Binding the plant transcription repressor TEM1 with a minibinder

The binder covers a patch of strands, loops and neighbouring helices on TEM1, an AP2/ERF and B3 domain-containing transcription repressor from Pentapetalae. This surface mixes basic side chains, aromatic rings and exposed backbone. Every structure and binding outcome here is computed, with nothing measured in the laboratory.

Target sequence: SSSVVLDSENGVETESRKLPSSKYKGVVPQPNGRWGAQIYEKHQRVWLGTFNEEEEAASSYDIAVRRFRGRDAVTNFKSQVDGNDAESAFLDAHSKAEIVDMLRKHTYADEFEQSRRKFVNG

Starting binder, 64 residues: MRRKYTEQEIDELLDEGMTQYSPEFVRRLIALGLIDEGADLPPEDADDAEYEAFLKAILERALQ

Co-folded model of the target and the binder:
């Protein structure tokens, strides 16, 4: 049988992946098996935080890209079915810096949930 | 000759290229007219900053 060096399908993909990569846009590997999330604005890198799971970093990118580029932004997950106007309103009610801070501190979900309860309870 | 790209389009390409390097991404750059077929790519051992500089140099032409 062929060695790992001779496996053309895996060999090409493996050898060409010296650069950081993830199956999700905006996600980079970090030390200790963790995952970072990042987004570009006016050609500058904006760091969104470090996360234990790759998909958590990917979700954080999706939140940021919706705030930075609007509701039609291309995301990792929501592109299938998403009409969440409440989340869009929440994002629009906060500055980019506030959203980034929530992502870095891992407080976004709690802050969004708090916002929804406040409006409903009124 | 080549179409103008917006700041947002450039940022989107940076998001993709800095995290999802692949033959598909290179083909997209060629299809967009940003690099030629057979263009020299960054060395396989390029670090993040070197690769970012490569991408930015290409993308500056798209902002015209």
């Amino acid at each position: 049988s062929s060695s790992v060096v001779l496996d053309s399908e895996n060999g090409v993909e493996t050898e060409s992946r010296k650069l950081p990569s993830s199956k999700y846009k905006g996600v980079v590997p970090q030390p200790n098996g963790r995952w970072g999330a990042q987004i570009y604005e006016k050609h500058q890198r904006v760091w969104l935080g470090t996360f234990n799971e790759e998909e958590e970093a990917a979700s954080s990118y999706d939140i940021a890209v919706r705030r930075f580029r609007g509701r039609d932004a291309v995301t990792n997950f929501k592109s299938q079915v998403d009409g969440n106007d409440a989340e869009s309103a929440f994002l629009d009610a906060h500055s980019k810096a506030e959203i980034v801070d929530m992502l870095r501190k891992h407080t976004y979900a709690d802050e969004f949930e708090q916002s929804r309860r406040k409006f409903v309870n009124g | 000759m080549r179409r103008k790209y917006t700041e947002q389009e450039i940022d989107e390409l940076l998001d993709e290229g800095m995290t999802q390097y692949s033959p598909e991404f290179v083909r997209r750059l060629i299809a967009l007219g940003l690099i030629d077929e057979g263009a020299d790519l960054p060395p396989e051992d390029a670090d993040d900053a070197e690769y970012e500089a490569f991408l930015k140099a290409i993308l500056e032409r798209a902002l015209q």

Target residues are marked as such, and all others belong to the binder. In the starting model, the binder's first helix runs past target H43, Y40 and R69 toward the loop around target K25, while its third helix also reaches target Y40 and H43. Each step modifies the current lead, initially this design, and is compared with it.

Step 1. Problem: Does D11N/A46H/Y51F/K56A leave binding unchanged? Solution: No, predicted binding drops sharply, and the starting design stays. In the first helix, D11 hydrogen-bonds to the backbone of target K42 and H43. From the third, K56 bonds to the backbone of target H43 and Y51 rests on target L19, while loop residue A46 has no stable contact. Removing the charges at 11 and 56 may loosen the hold on the target loop, but the variant cannot be placed reliably and no single substitution can be blamed.

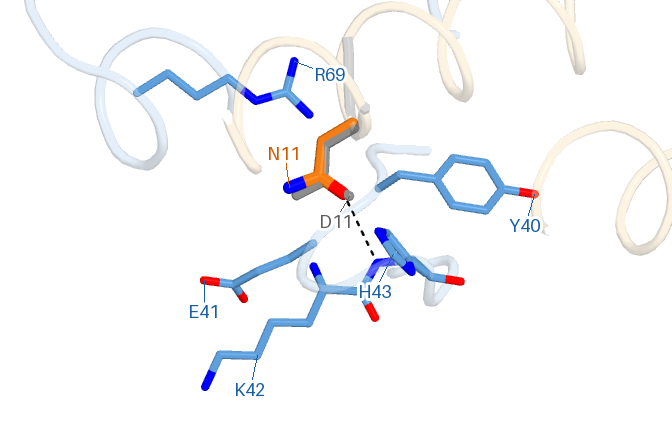
D11N near target Y40, E41, K42 and H43, with the old side chain gray, the new one orange and target residues blue. Here and below, any dashes link polar atoms that lie close in one sampled model; the discussion ignores those that don't recur across predictions.

Step 2. Problem: Will M18S let the binder engage the target more strongly? Solution: No, less strongly in the prediction, so M18 stays. Late in the first helix, M18 lies against target Y40. Serine still touches that ring and adds a hydrogen bond to target Q38, but E52 no longer packs against target Y40 and D48 loses its salt bridge to target R45. The new bond probably cannot replace methionine's nonpolar surface.

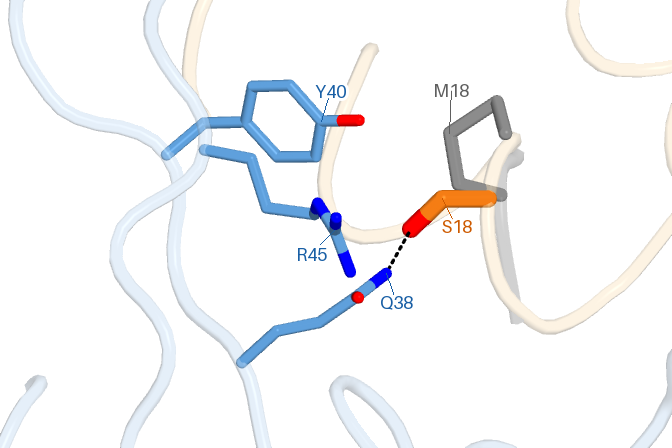
M18S beside target Q38, Y40 and R45.

Step 3. Problem: What is the expected binding outcome of Q8D/I10V/T19S/Y21A? Solution: Probably improved binding, and this variant becomes the current lead. At the end of the first helix, S19 keeps threonine's hydrogen bonds to the backbone of target S22 and G26 and adds bonds to target S21 and Y24. V10 touches target H43 as isoleucine did, D8 gives up the contact with target R69, and loop residue A21 leaves target L19. The smaller serine may nestle closer to the target loop, though its contribution is not isolated.

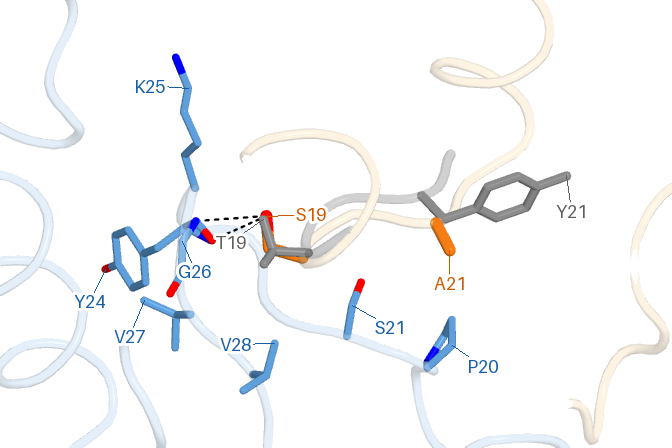
T19S and Y21A near target P20, S21, Y24, K25 and G26.

Step 4. Problem: Is L14M/S19W/E52L/K56H worth synthesizing if the goal is tighter binding? Solution: No, it is predicted to bind much worse, and the lead stands. The binder shifts position. W19 lies against target K23, Y24 and K25 but lacks serine's bond to target G26, and M14 keeps target Y40 while losing H43. L52 cannot reproduce glutamate's hydrogen bond to target Y40 or salt bridge to target R45, and H56 loses the bond to target H43. Added bulk and lost polar contacts may both contribute.

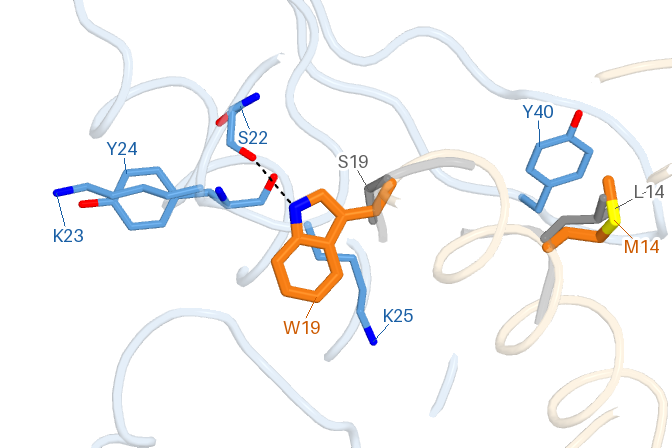
S19W and L14M near target S22, K23, Y24, K25 and Y40, with the old binder laid onto the new pose.

Step 5. Problem: What is the binding verdict on E7R/D15Q/S19A/Q20F? Solution: Unfavorable, with far weaker predicted binding, so the lead is kept. No dependable pose emerges. In the lead, D15 sits midway along the first helix, forming a salt bridge with target R69 and hydrogen bonds to target Y61 and the Y40 backbone. Glutamine lacks its charge. The set also reverses the charge of E7, a partner of target H43, removes the S19 hydroxyl and replaces Q20, which bonds to target K23. Any of these could matter.

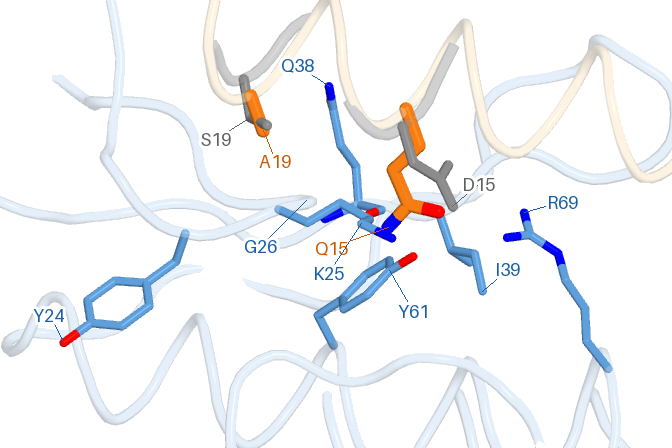
S19A and D15Q laid onto the lead's pose, near target K25, G26, Y61 and R69.

Step 6. Problem: Does M18V leave binding unchanged? Solution: No, computed binding goes down, and methionine remains. Valine still contacts target Y40, but the salt bridge between D48 and target R45 disappears, as it did with serine. Nonpolar character alone seems insufficient, and a short, branched side chain may lack the reach needed here.

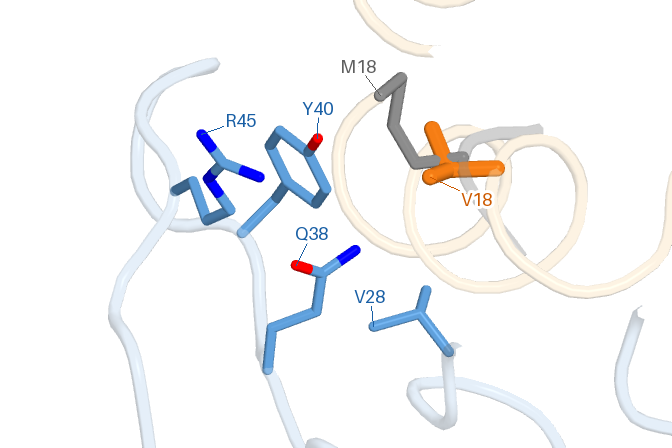
M18V beside target V28, Q38, Y40 and R45.

Step 7. Problem: Will E7M/E12P/L14T/K56Y let the binder engage the target more strongly? Solution: No, far less strongly by prediction, and the lead holds. E7, L14 and K56 all contact target H43 in the lead, and all change at once. E12 only grazes target R69, but proline there could disrupt the first helix. Without a trustworthy pose, these explanations cannot be separated.

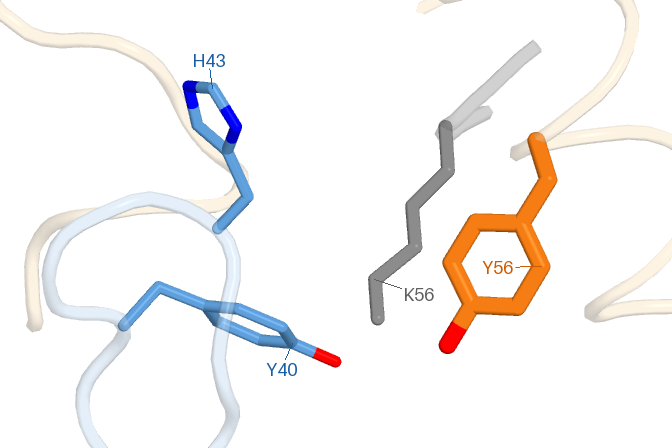
K56Y laid onto the lead's pose, beside target Y40 and H43.

Step 8. Problem: What is the expected binding outcome of E12D? Solution: Probably unchanged binding, so E12 is retained. Where glutamate brushes target R69, the shorter aspartate forms salt bridges with target K25 and R69. The contacts suggest a gain that does not appear, perhaps because exposed charges interact almost as well with water.

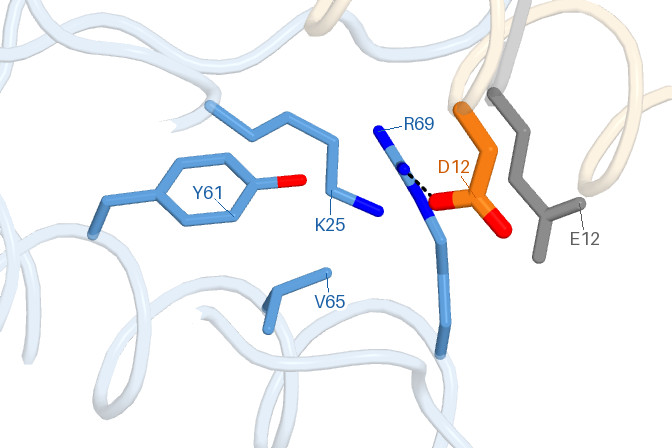
E12D near target K25, Y61, V65 and R69.

Step 9. Problem: Is E7K/D11E/L14E/S19Q worth synthesizing for tighter binding? Solution: No, it probably binds much worse and is set aside. The model finds no convincing placement. Lysine reverses the charge beside target H43, and glutamate puts a charge where L14 covers target Y40 and H43. Longer side chains at 11 and 19 may also fit poorly where short ones approach the target backbone.

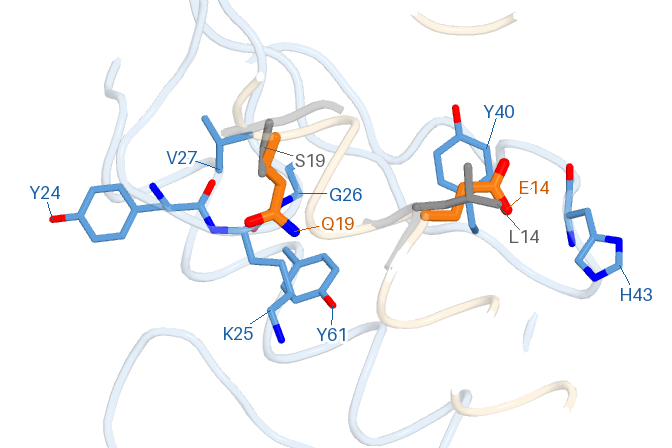
S19Q and L14E laid onto the lead's pose, near target Y24, G26, Y40 and H43.

Step 10. Problem: What is the binding verdict on E12Q? Solution: Indifferent, with no real predicted change and no new lead. Glutamine hydrogen-bonds to target R69 and touches target V74, while D15 loses contact with target K25. Since glutamate, aspartate and glutamine fare alike, a negative charge at 12 appears dispensable in this lead.

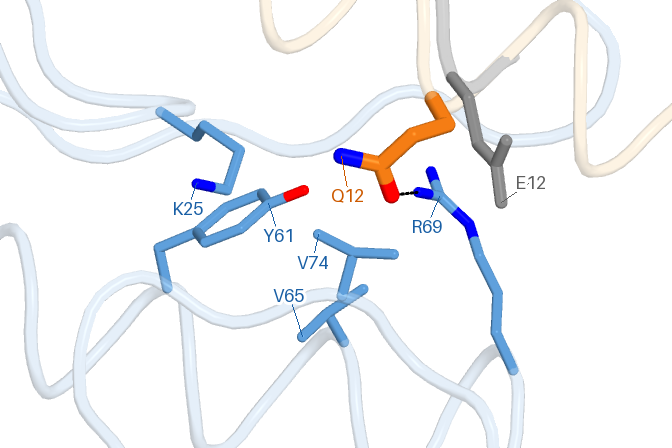
E12Q near target K25, R69 and V74.

Step 11. Problem: Does E16G/M18Q/S19A/A21N leave binding unchanged? Solution: No, predicted binding falls steeply, and the lead is unchanged. The variant's pose is uncertain. E16 and A21 touch the target only lightly in the lead, although glycine at 16 could weaken the helix. M18Q makes the contact with target Y40 more polar, and S19A removes a hydroxyl beside the target loop. The loss belongs to the whole set.

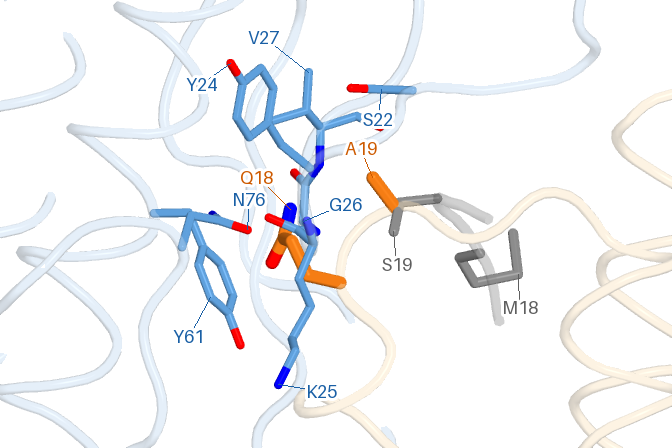
S19A and M18Q laid onto the lead's pose, near target S22, Y24, K25, G26 and V27.

Step 12. Problem: Will S22R let the binder engage the target more strongly? Solution: Yes, much more strongly in the prediction, and it becomes the current lead. In the binder's second helix, S22 has no lasting target contact, whereas arginine reaches target L19, plausibly using the nonpolar stretch of its side chain. E16 also settles against target K25, while S19 and Q20 give up some loop contacts. The substitution alone produces the gain, though these modest changes only partly explain its size.

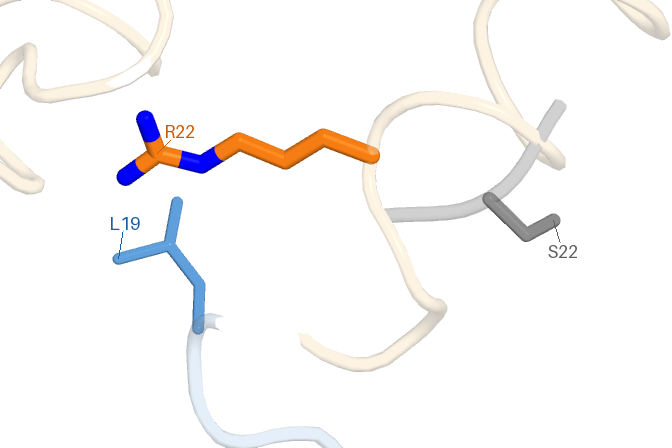
S22R beside target L19.

Step 13. Problem: What is the expected binding outcome of L14R/S19D/A21S/E52L? Solution: Probably greatly diminished binding, so the lead stays. No reliable complex is found. Arginine brings charge to the L14 contact with target Y40 and H43, and aspartate could clash electrostatically with backbone oxygens around target Y24. Leucine at 52 cannot hydrogen-bond to target Y40. A21S alters only a glancing contact, but the individual effects are unknown.

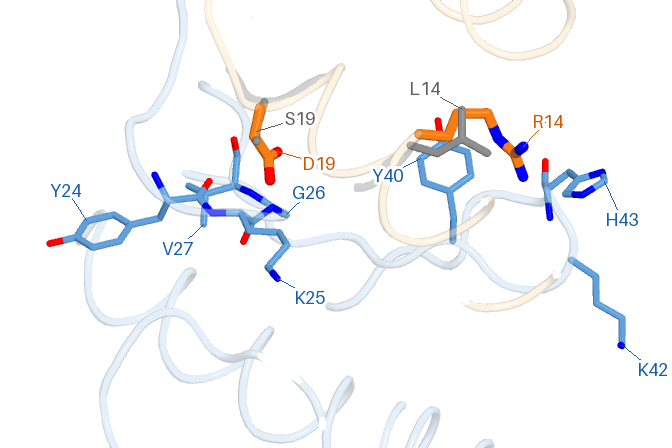
S19D and L14R laid onto the lead's pose, near target Y24, V27, Y40 and H43.

Step 14. Problem: Is M18Y worth synthesizing for tighter binding? Solution: No, it is expected to bind far worse, and M18 is kept. Tyrosine still contacts target Y40, but E52 loses its hydrogen bond and packing with that ring and pairs with target R45 instead. E12 also loses its salt bridge to target K25. Taken with serine and valine, this suggests that the site suits a long, flexible side chain better than a short one or a rigid ring.

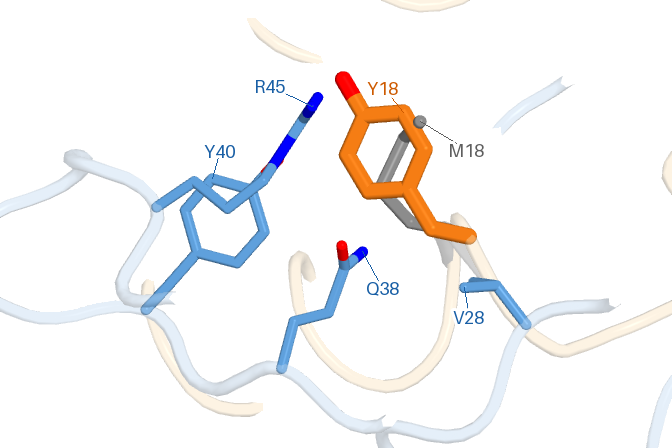
M18Y beside target V28, Q38, Y40 and R45.

Step 15. Problem: What is the binding verdict on D8W/D11Q/E12M/R22V? Solution: Unfavorable, with much weaker predicted binding, and the lead remains. The variant has no well-defined pose. It strips acidic groups from the first helix, where D8 now touches target R69, D11 holds the target K42 and H43 backbone, and E12 pairs with target K25. Valine at 22 may also fall short of target L19.

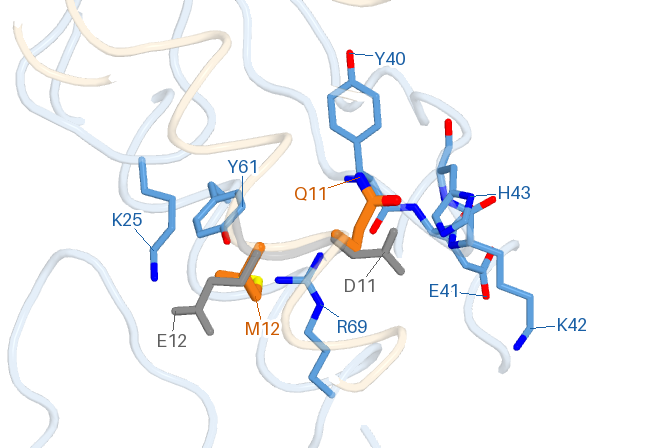
D11Q and E12M laid onto the lead's pose, near target K25, K42, H43 and R69.

Step 16. Problem: Does D11S/E12R/R22Y/E52Q leave binding unchanged? Solution: No, modelled binding drops a long way, and the variant is discarded. Its placement is doubtful, so the reasons are tentative. Serine may not match the backbone bonds of D11, and R12 brings positive charge near target K25 and R69. The R22 contact with target L19 and the E52 bond to target Y40 are exposed to change as well.

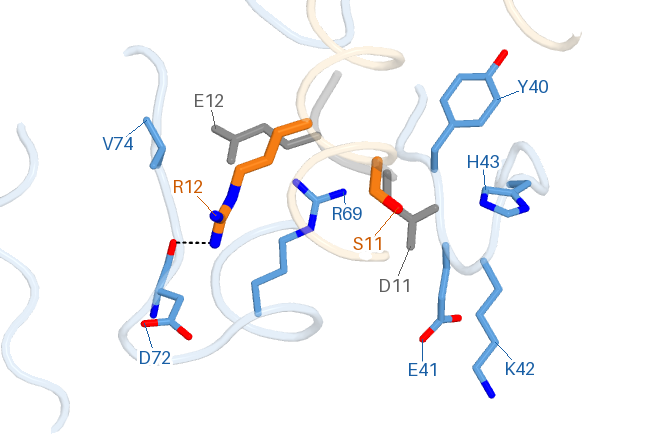
D11S and E12R near target Y40, K42, H43, R69 and V74.

Step 17. Problem: Will D8Q/D11W/E12R/A21Q let the binder engage the target more strongly? Solution: No, predicted engagement is far weaker, and the lead stands. W11 lies against target Y40, E41 and K42 but makes none of aspartate's backbone hydrogen bonds, and E7 and L14 lose their contacts with target H43. R12 exchanges the salt bridge to target K25 for contact with target V74. Q8 adds a contact with target D72, while Q21 stays marginal. The new packing apparently cannot offset the lost polar interactions.

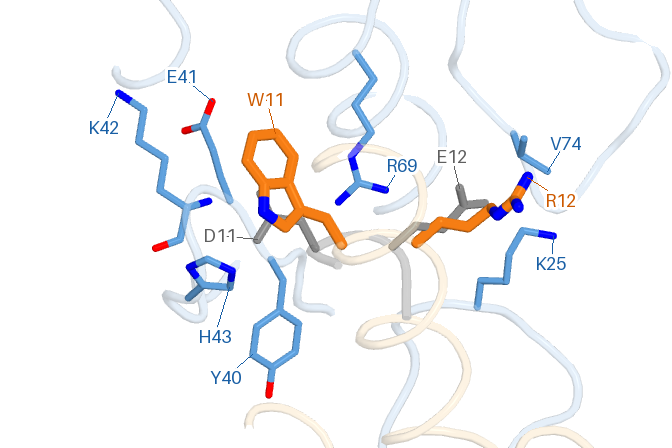
D11W and E12R near target K25, Y40, K42, H43 and V74.

The best design overall comes from step 12 and carries Q8D/I10V/T19S/Y21A/S22R. It has a confidently modelled interface and is predicted to bind far better than the start.

Final binder: MRRKYTEDEVDELLDEGMSQARPEFVRRLIALGLIDEGADLPPEDADDAEYEAFLKAILERALQ

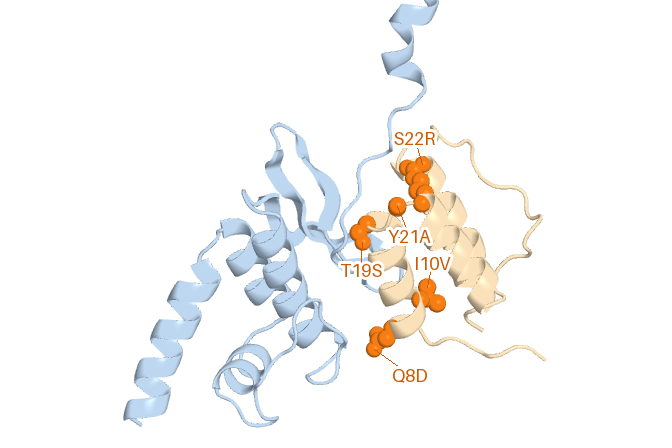
The whole final complex, with the target pale blue, the binder pale orange and side chains that differ from the start as orange spheres.

The predictions favor a binder whose first helix presents short acidic side chains to this target: D11 for the backbone of target K42 and H43, and D15 for target Y40, Y61 and R69. They also favor nonpolar L14 and M18 against target Y40, with E52 bonding to that residue, and E7, K56 and E60 bonding to target H43. At the other end, small S19 fits the loop around target Y24, and long R22 reaches target L19.

The clearest evidence supports methionine at 18 and arginine at 22, while position 12 accepts aspartate or glutamine in the lead tested. The other preferences rest on modelled contacts and grouped substitutions. With that caution, the predictions argue against serine, valine or tyrosine at 18, replacing D11, charge at 14, bulk at 19, proline or glycine within the first helix, and positive charge facing target K25 and R69.